# Fitting a nanobody to a helix-turn-helix regulator

A site made of helix ends and loops poses a mixed chemical problem: exposed backbone needs hydrogen-bond partners, leucines need nonpolar cover, and nearby charges need water or a countercharge. Here the site belongs to a helix-turn-helix transcriptional regulator from Comamonadaceae, and the binder is a nanobody.

Target sequence: MQTLKPIRSLLGVTQKELGVGIECSQGNIANYESGLQSMPVHVAVRLIDFALGRGLSVTLDQVYGRDPLPELAQPAAQEQGHA

Starting nanobody: EVQLVESGGGLVQPGGSLRLSCAASGFTIDDFAMSWVRQAPGKGLEWVSYINDAGDRTNYADSVKGRFTISRDNSKNTLYLQMNSLRAEDTASYYCARGIYGPLPGGVWGQGTLVTVSS

Predicted complex (target, then binder):
Amino acid sequence: MQTLKPIRSLLGVTQKELGVGIECSQGNIANYESGLQSMPVHVAVRLIDFALGRGLSVTLDQVYGRDPLPELAQPAAQEQGHA
Amino acid sequence: EVQLVESGGGLVQPGGSLRLSCAASGFTIDDFAMSWVRQAPGKGLEWVSYINDAGDRTNYADSVKGRFTISRDNSKNTLYLQMNSLRAEDTASYYCARGIYGPLPGGVWGQGTLVTVSS
């Protein structure tokens, strides 16, 4: 899927790190990015949750390339502090 | 192994300029968005700017827009922040990070470089 690598780039993680975060092997991530394997919807939902935890909000339509990725302004997690 | 190292901080008068550098090692920045965040003394982290992997899309916090410019040089594996028209409220430790939103648990980010803007 052509959208996964751009999303992973924005998140700043390697294929292995993304795989840990969304419970897939690095090989699965590589196959999804190259188009050799389609990403199941339950994996796409985990990707959305993983991205949201890092302040990146994406929809299923954006993950599957039906909508463009949004132009990002400021992250939702802008002042994540200890007290 | 995987490191980001910031440099270029220092003491500067209001209205002055500084250029921060962030040298990456153990990985190449080519495939990653990169960001700058800052932390004023005794305060929380504030996102400052990001640049995408290609370098053709950038954005800035409203507090620095028009004064700061993020750039990257992939051939030198280095991220930059040009800071102009500095103000006292820009005093902070500045950190670079891999990814669009700065340091998260398990993320790659540096030790910071201190910028002090004072008369």

Numbering is sequential along each chain, with no antibody scheme. All structures and changes in binding are computed predictions, not measurements.

In the starting binder's CDR1, D31 forms a salt bridge with target K5, F32 covers target G12 and V13, and A33 pairs backbones with target S9. In CDR2, Y50 and N59 hydrogen-bond to the backbone of target L72. In CDR3, R98 forms a salt bridge with target E17, and I100 pairs backbones with target L10. Each trial makes swaps in the parent, the best design so far.

## Trial 1: D53Y, R57T, I100R

Our model suggests that these swaps hinder recognition of the target. D53 and R57 only graze the target, whereas I100 lies against target L10 and L72. Arginine may suit those leucines poorly, but no reliable pose emerges to show it. The parent stays.

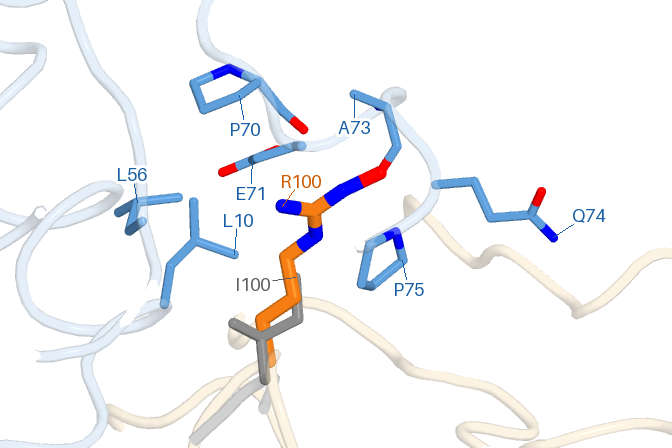
I100R near target L10, L56 and E71, with the old side chain gray, the new one orange and target residues blue. Throughout, dashed lines are the polar contacts of just the one model drawn; the text counts only contacts that most of the models share.

## Trial 2: F32G, R98Y, I100A

Checked in silico, this set looks like a large downgrade. It removes the ring covering target G12 and V13, the charge paired with target E17, and most of the side chain against target L10. The variant cannot be placed confidently, and any of these losses could matter.

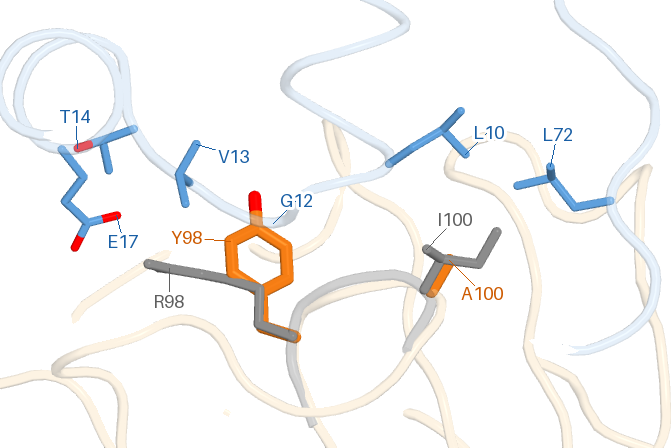
R98Y and I100A laid onto the parent's pose, near target L10, G12 and E17.

## Trial 3: D31Y, D53I

The predicted effect on affinity is strongly detrimental. Tyrosine cannot reproduce the salt bridge from D31 to target K5, and isoleucine puts a nonpolar group near target S9. With the new pose uncertain, both explanations are inferences.

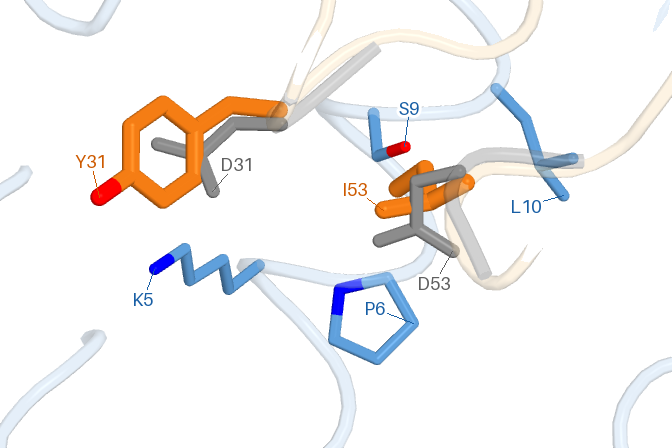
D31Y and D53I laid onto the parent's pose, near target K5 and S9.

## Trial 4: Y50L, D53N, Y101S

This variant's predicted affinity increases. L50 still contacts target L72, without tyrosine's hydrogen bond, and N53 grazes target S9 as D53 did. S101 gives up a hydrogen bond to target G55 and packing against target G55, L56 and P75, and only brushes target L11 and R54.

The pose shifts, and binder I100 trades target L72 for L56. The contacts alone do not explain the gain, though smaller side chains may let the binder settle differently. This variant becomes the parent.

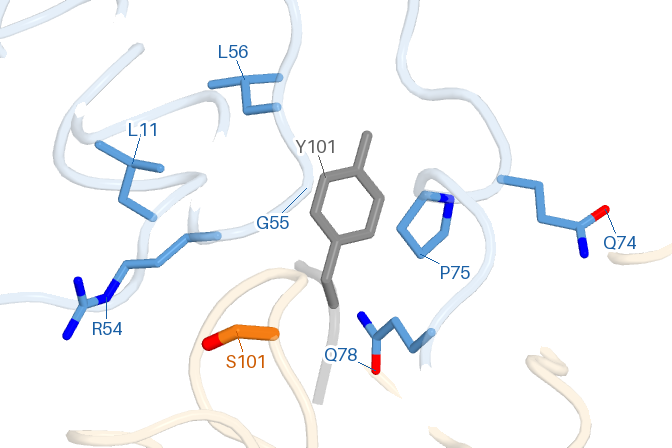
Y101S near target L11, R54, G55 and L56.

## Trial 5: G99Q, I100S

Our model suggests that this pair greatly hinders recognition, and it offers no dependable pose. Binder G99 skims target residues S9 to G12, where glutamine may not fit. Serine also lacks the nonpolar bulk that I100 sets against target L10 and L56.

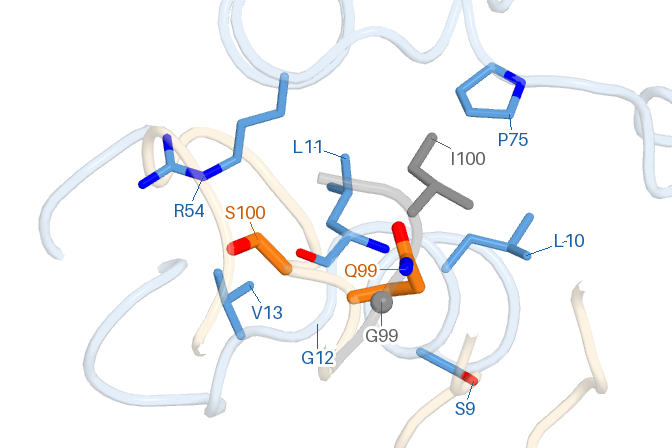
G99Q and I100S laid onto the parent's pose, near target S9, L10, L11 and G12.

## Trial 6: G99L, P105W

In silico, these swaps look like a major downgrade. Binder P105 has no steady target contact, while leucine again adds bulk where G99 lies close to the target. Crowding is plausible, but the pose is unresolved, and losing proline could also reshape CDR3.

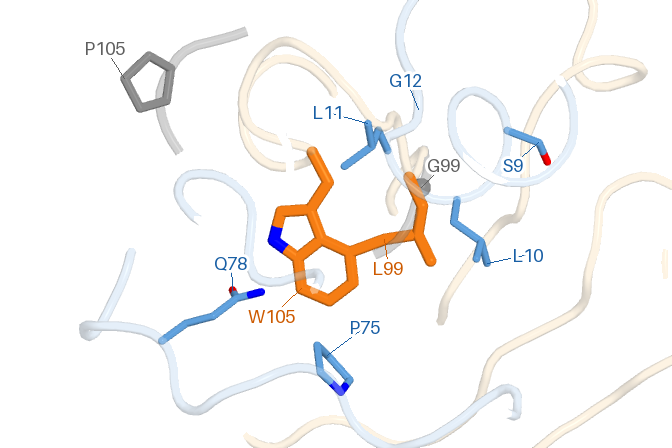
G99L and P105W laid onto the parent's pose, near target L10, G12 and P75.

## Trial 7: L50M, G99T

The expected effect on affinity is severely detrimental, with no trustworthy pose. Methionine is a mild replacement for the leucine against target L72, so suspicion falls on G99T. That position may need glycine's small size or backbone freedom, although no variant changes it alone.

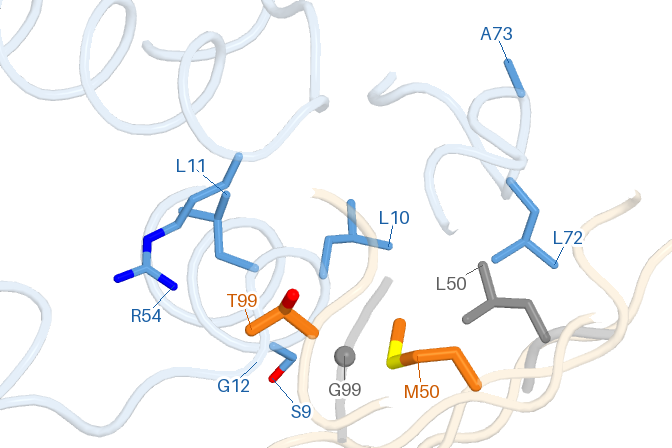
L50M and G99T near target L10, G12 and L72.

## Trial 8: S101F, G102Y

This variant's modelled affinity rises sharply. G102 has no steady contact, but Y102 rests against target R54, and an aromatic face suits arginine's flat, charged end. F101 loses serine's light contacts and finds no lasting partner.

As the pose shifts, binder R57 gains a salt bridge with target E71, and D31 adds packing against target K5. Binder I100 stops packing against target L10, as does L104 against target R54. The new tyrosine is a tempting explanation, but the swaps share the credit. Both pass into the new parent.

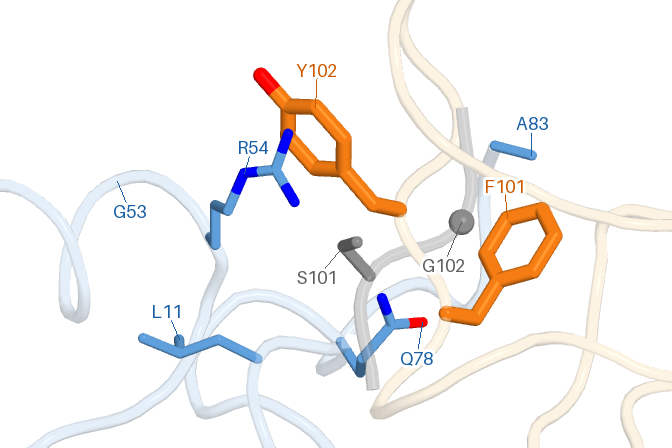
S101F and G102Y near target L11, G53 and R54.

## Trial 9: A33L, N52L, N59D

Our model suggests that these swaps badly impair recognition. In the parent, A33 sits against target S9 and L10, N52 grazes target L72, and N59 hydrogen-bonds to that leucine's backbone. Added bulk or the loss of an amide donor could be responsible, but the variant has no clear pose.

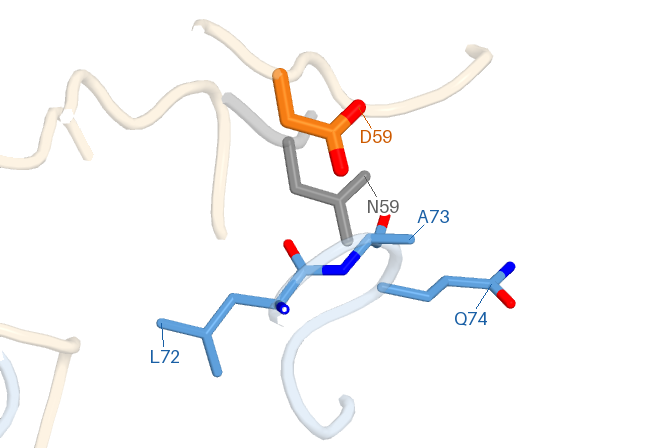
N59D near target L72, A73 and Q74.

## Trial 10: F32V, A33G, L50Y

Checked computationally, this set looks like a steep downgrade. The CDR1 swaps trim side chains that cover target L10, G12 and V13, while tyrosine returns beside target L72. Lost packing is a reasonable guess, with no reliable structure to confirm it.

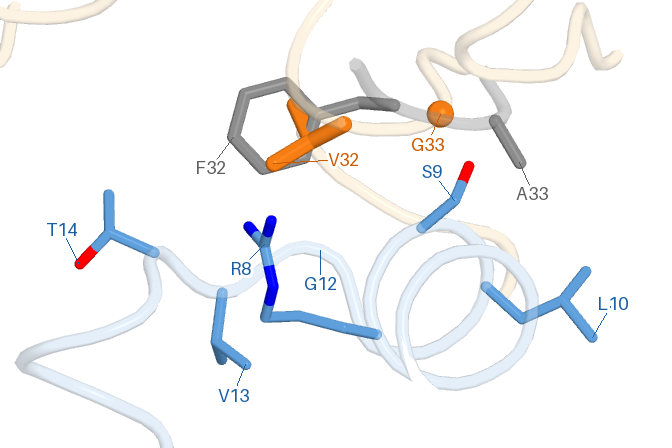
F32V and A33G near target S9, L10, G12 and V13.

## Trial 11: A33Y, L50W

The computed effect on affinity is strongly detrimental. Y33 keeps the backbone bond to target S9 and adds packing there, while W50 adds a hydrogen bond to target L72. Yet the pose shifts, and binder D31, N53 and N59 lose packing against target K5, S9 and L72, respectively. The larger rings may gain contacts at their neighbours' expense.

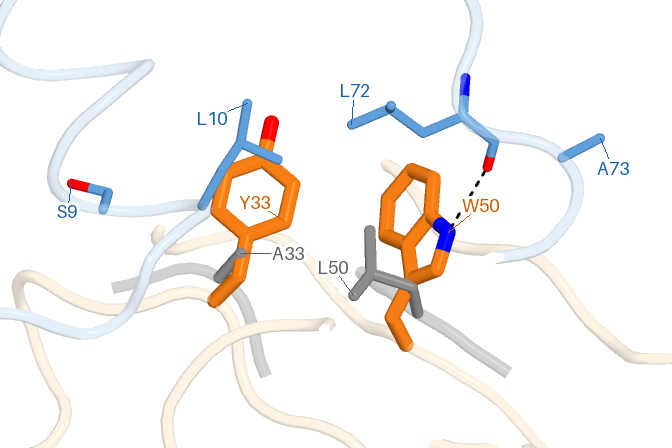
A33Y and L50W near target S9, L10 and L72.

## Trial 12: F32I, L50Y, I100S

This variant's predicted affinity falls steeply. I32 still covers target G12 and V13, and Y50 reaches target L10 as well as L72. S100 keeps its backbone bond but loses packing against target G55 and L56, and in the shifted pose binder Y102 leaves target R54. Weaker CDR3 packing may explain the drop.

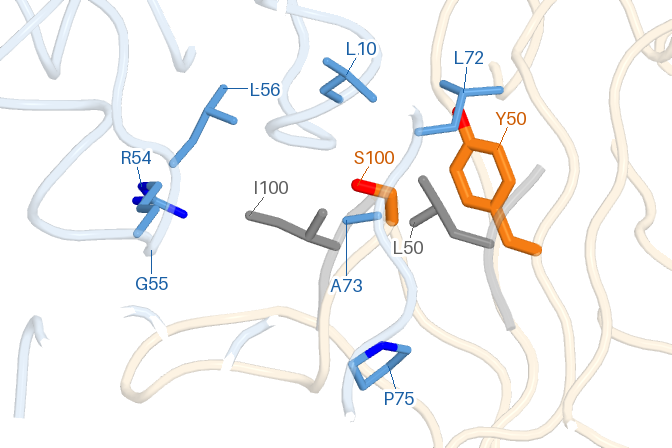
I100S and L50Y near target L10, G55, L56 and L72.

## Trial 13: I51R, R98Q

Our model suggests that this pair severely hinders recognition, and it finds no convincing pose. Glutamine lacks the charge that R98 offers target E17. Binder I51 has no steady target contact, but this position usually faces the nanobody core, where arginine could disturb folding.

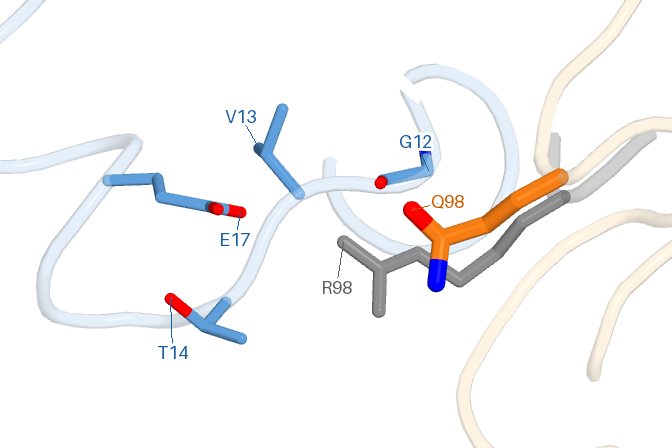
R98Q laid onto the parent's pose, near target G12 and E17.

## Trial 14: I100F, G106S

In silico, this pair looks like a substantial downgrade. F100 keeps isoleucine's contacts and adds packing against target L10 and Q74, while S106 grazes target R54 as glycine did. However, the binder shifts and its R57 loses the salt bridge to target E71, which may outweigh the extra packing.

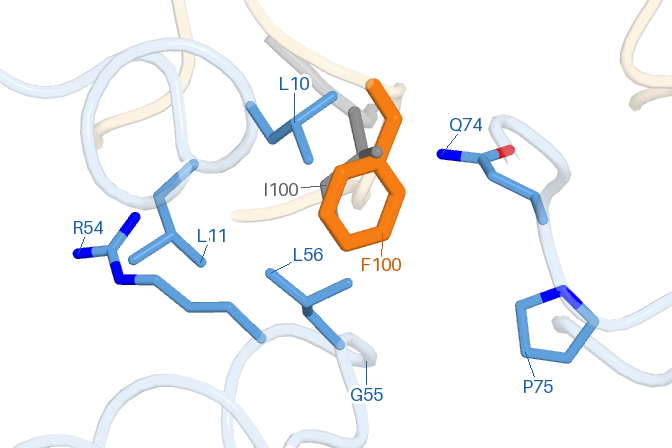
I100F near target L10, G55, L56 and Q74.

## Trial 15: A33L, Y102V

The predicted effect on affinity is highly detrimental. L33 reaches target L72 but loses the backbone bond to target S9, and binder D31 and N53 lose packing nearby. V102 still meets target R54, though with less surface to offer than a ring. Either swap could account for the decline.

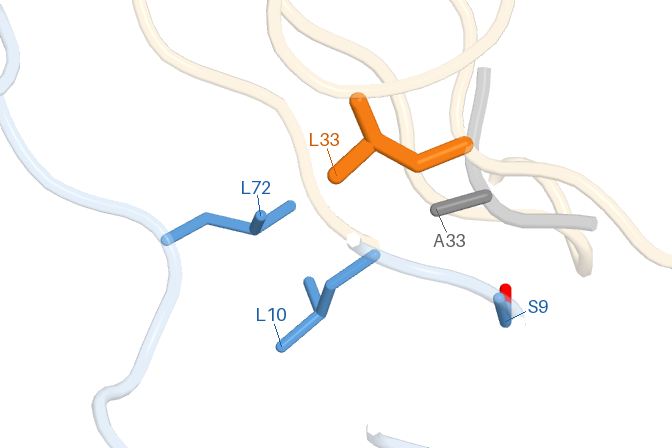
A33L near target S9, L10 and L72.

## Trial 16: F32Y, L50P, R98T

This variant's computed affinity decreases greatly, and its pose is uncertain. Threonine cannot form a salt bridge with target E17, proline may distort the binder strand facing target L72, and tyrosine adds a hydroxyl to the ring covering target V13.

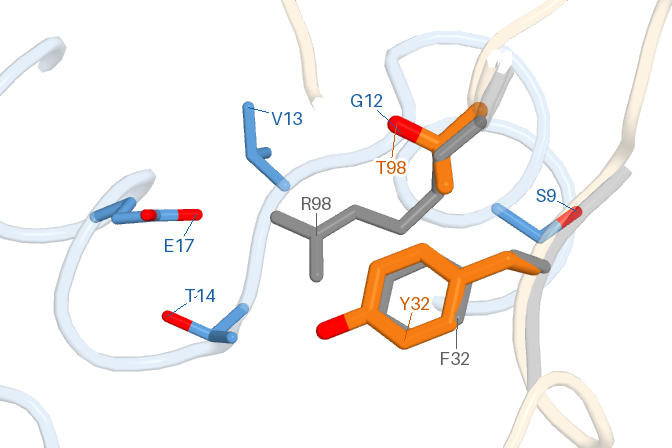
F32Y and R98T laid onto the parent's pose, near target G12, V13 and E17.

## Trial 17: L50Y, N53D, L104Y

Our model suggests that these swaps strongly hinder recognition. D53 trades packing against target S9 for a salt bridge with target K5, and Y104 gains a hydrogen bond and packing with target R54. In the shifted pose, however, neither Y50 nor N59 packs against target L72. Uncovering that leucine may cost more than the new bonds return.

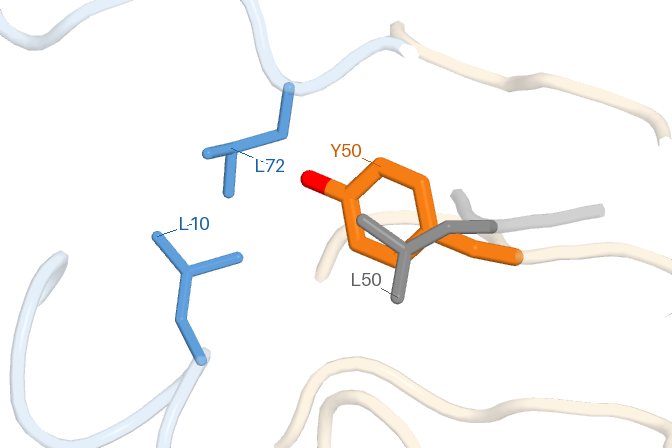
L50Y near target L10 and L72.

## Trial 18: D31S, L50G, Y102L

Checked in silico, this set looks like a large downgrade. S31 hydrogen-bonds to target S9 but loses the salt bridge to target K5, and G50 hardly reaches target L72. As the pose shifts, L102 leaves target R54 for P75 and Q78. The damage may be spread across the interface.

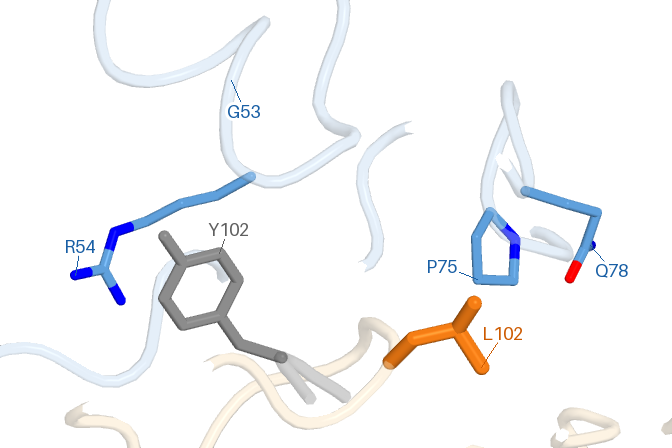
Y102L near target R54, P75 and Q78.

## Trial 19: F32Y, P103Y

The expected effect on affinity is strongly detrimental. Y32 keeps contact with target G12 but loses V13, while Y103, like proline, only skims the target. The pose shifts, binder F101 replaces Y102 against target R54, and I100 moves from target L56 to L10. Losing proline may contribute to this CDR3 rearrangement.

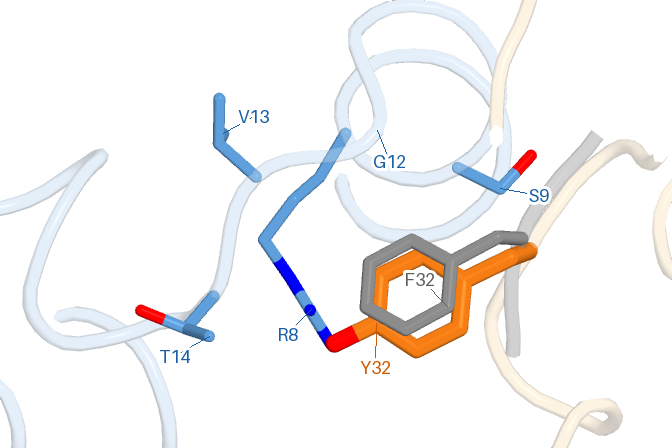
F32Y near target G12 and V13.

## The final design: Y50L, D53N, Y101F, G102Y

The best design is the trial 8 variant, which builds on trial 4. It is predicted to bind far better than the start, and its modelled interface is moderately confident.

Final sequence: EVQLVESGGGLVQPGGSLRLSCAASGFTIDDFAMSWVRQAPGKGLEWVSLINNAGDRTNYADSVKGRFTISRDNSKNTLYLQMNSLRAEDTASYYCARGIFYPLPGGVWGQGTLVTVSS

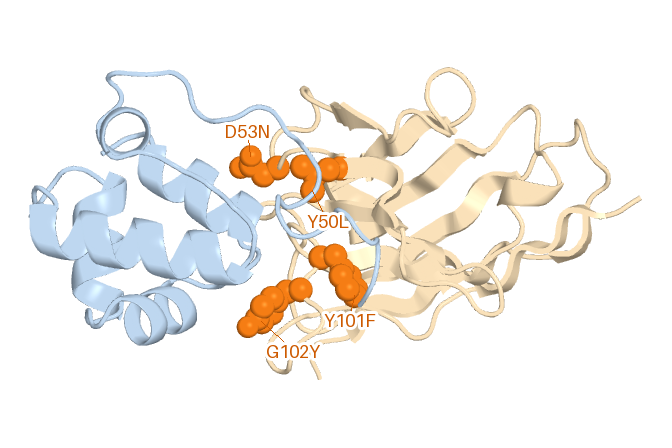
The final complex, with the target pale blue, the binder pale orange and the side chains of Y50L, D53N, Y101F and G102Y as orange spheres.

## What this target wants

Because the swaps come in groups, preferences at single positions are inferences. Along target S9 to V13, the predictions favor a close backbone fit, with alanine at binder position 33, glycine at 99 and phenylalanine at 32. Binder I100 supplies both a backbone bond to target L10 and medium-sized nonpolar cover for target G55 and L56.

Around this centre, they favor complementary charges, with binder D31, R57 and R98 facing target K5, E71 and E17, respectively. They also favor binder L50 and N59 against target L72, a neutral N53 beside target S9, and an aromatic Y102 on target R54, accompanied by binder F101.

The predictions argue against adding bulk at binder positions 33 and 99, putting a polar or aromatic residue at 100, removing the paired charges, or uncovering target L72. They favor new contacts that leave the existing salt bridges, backbone bonds and main nonpolar cover in place.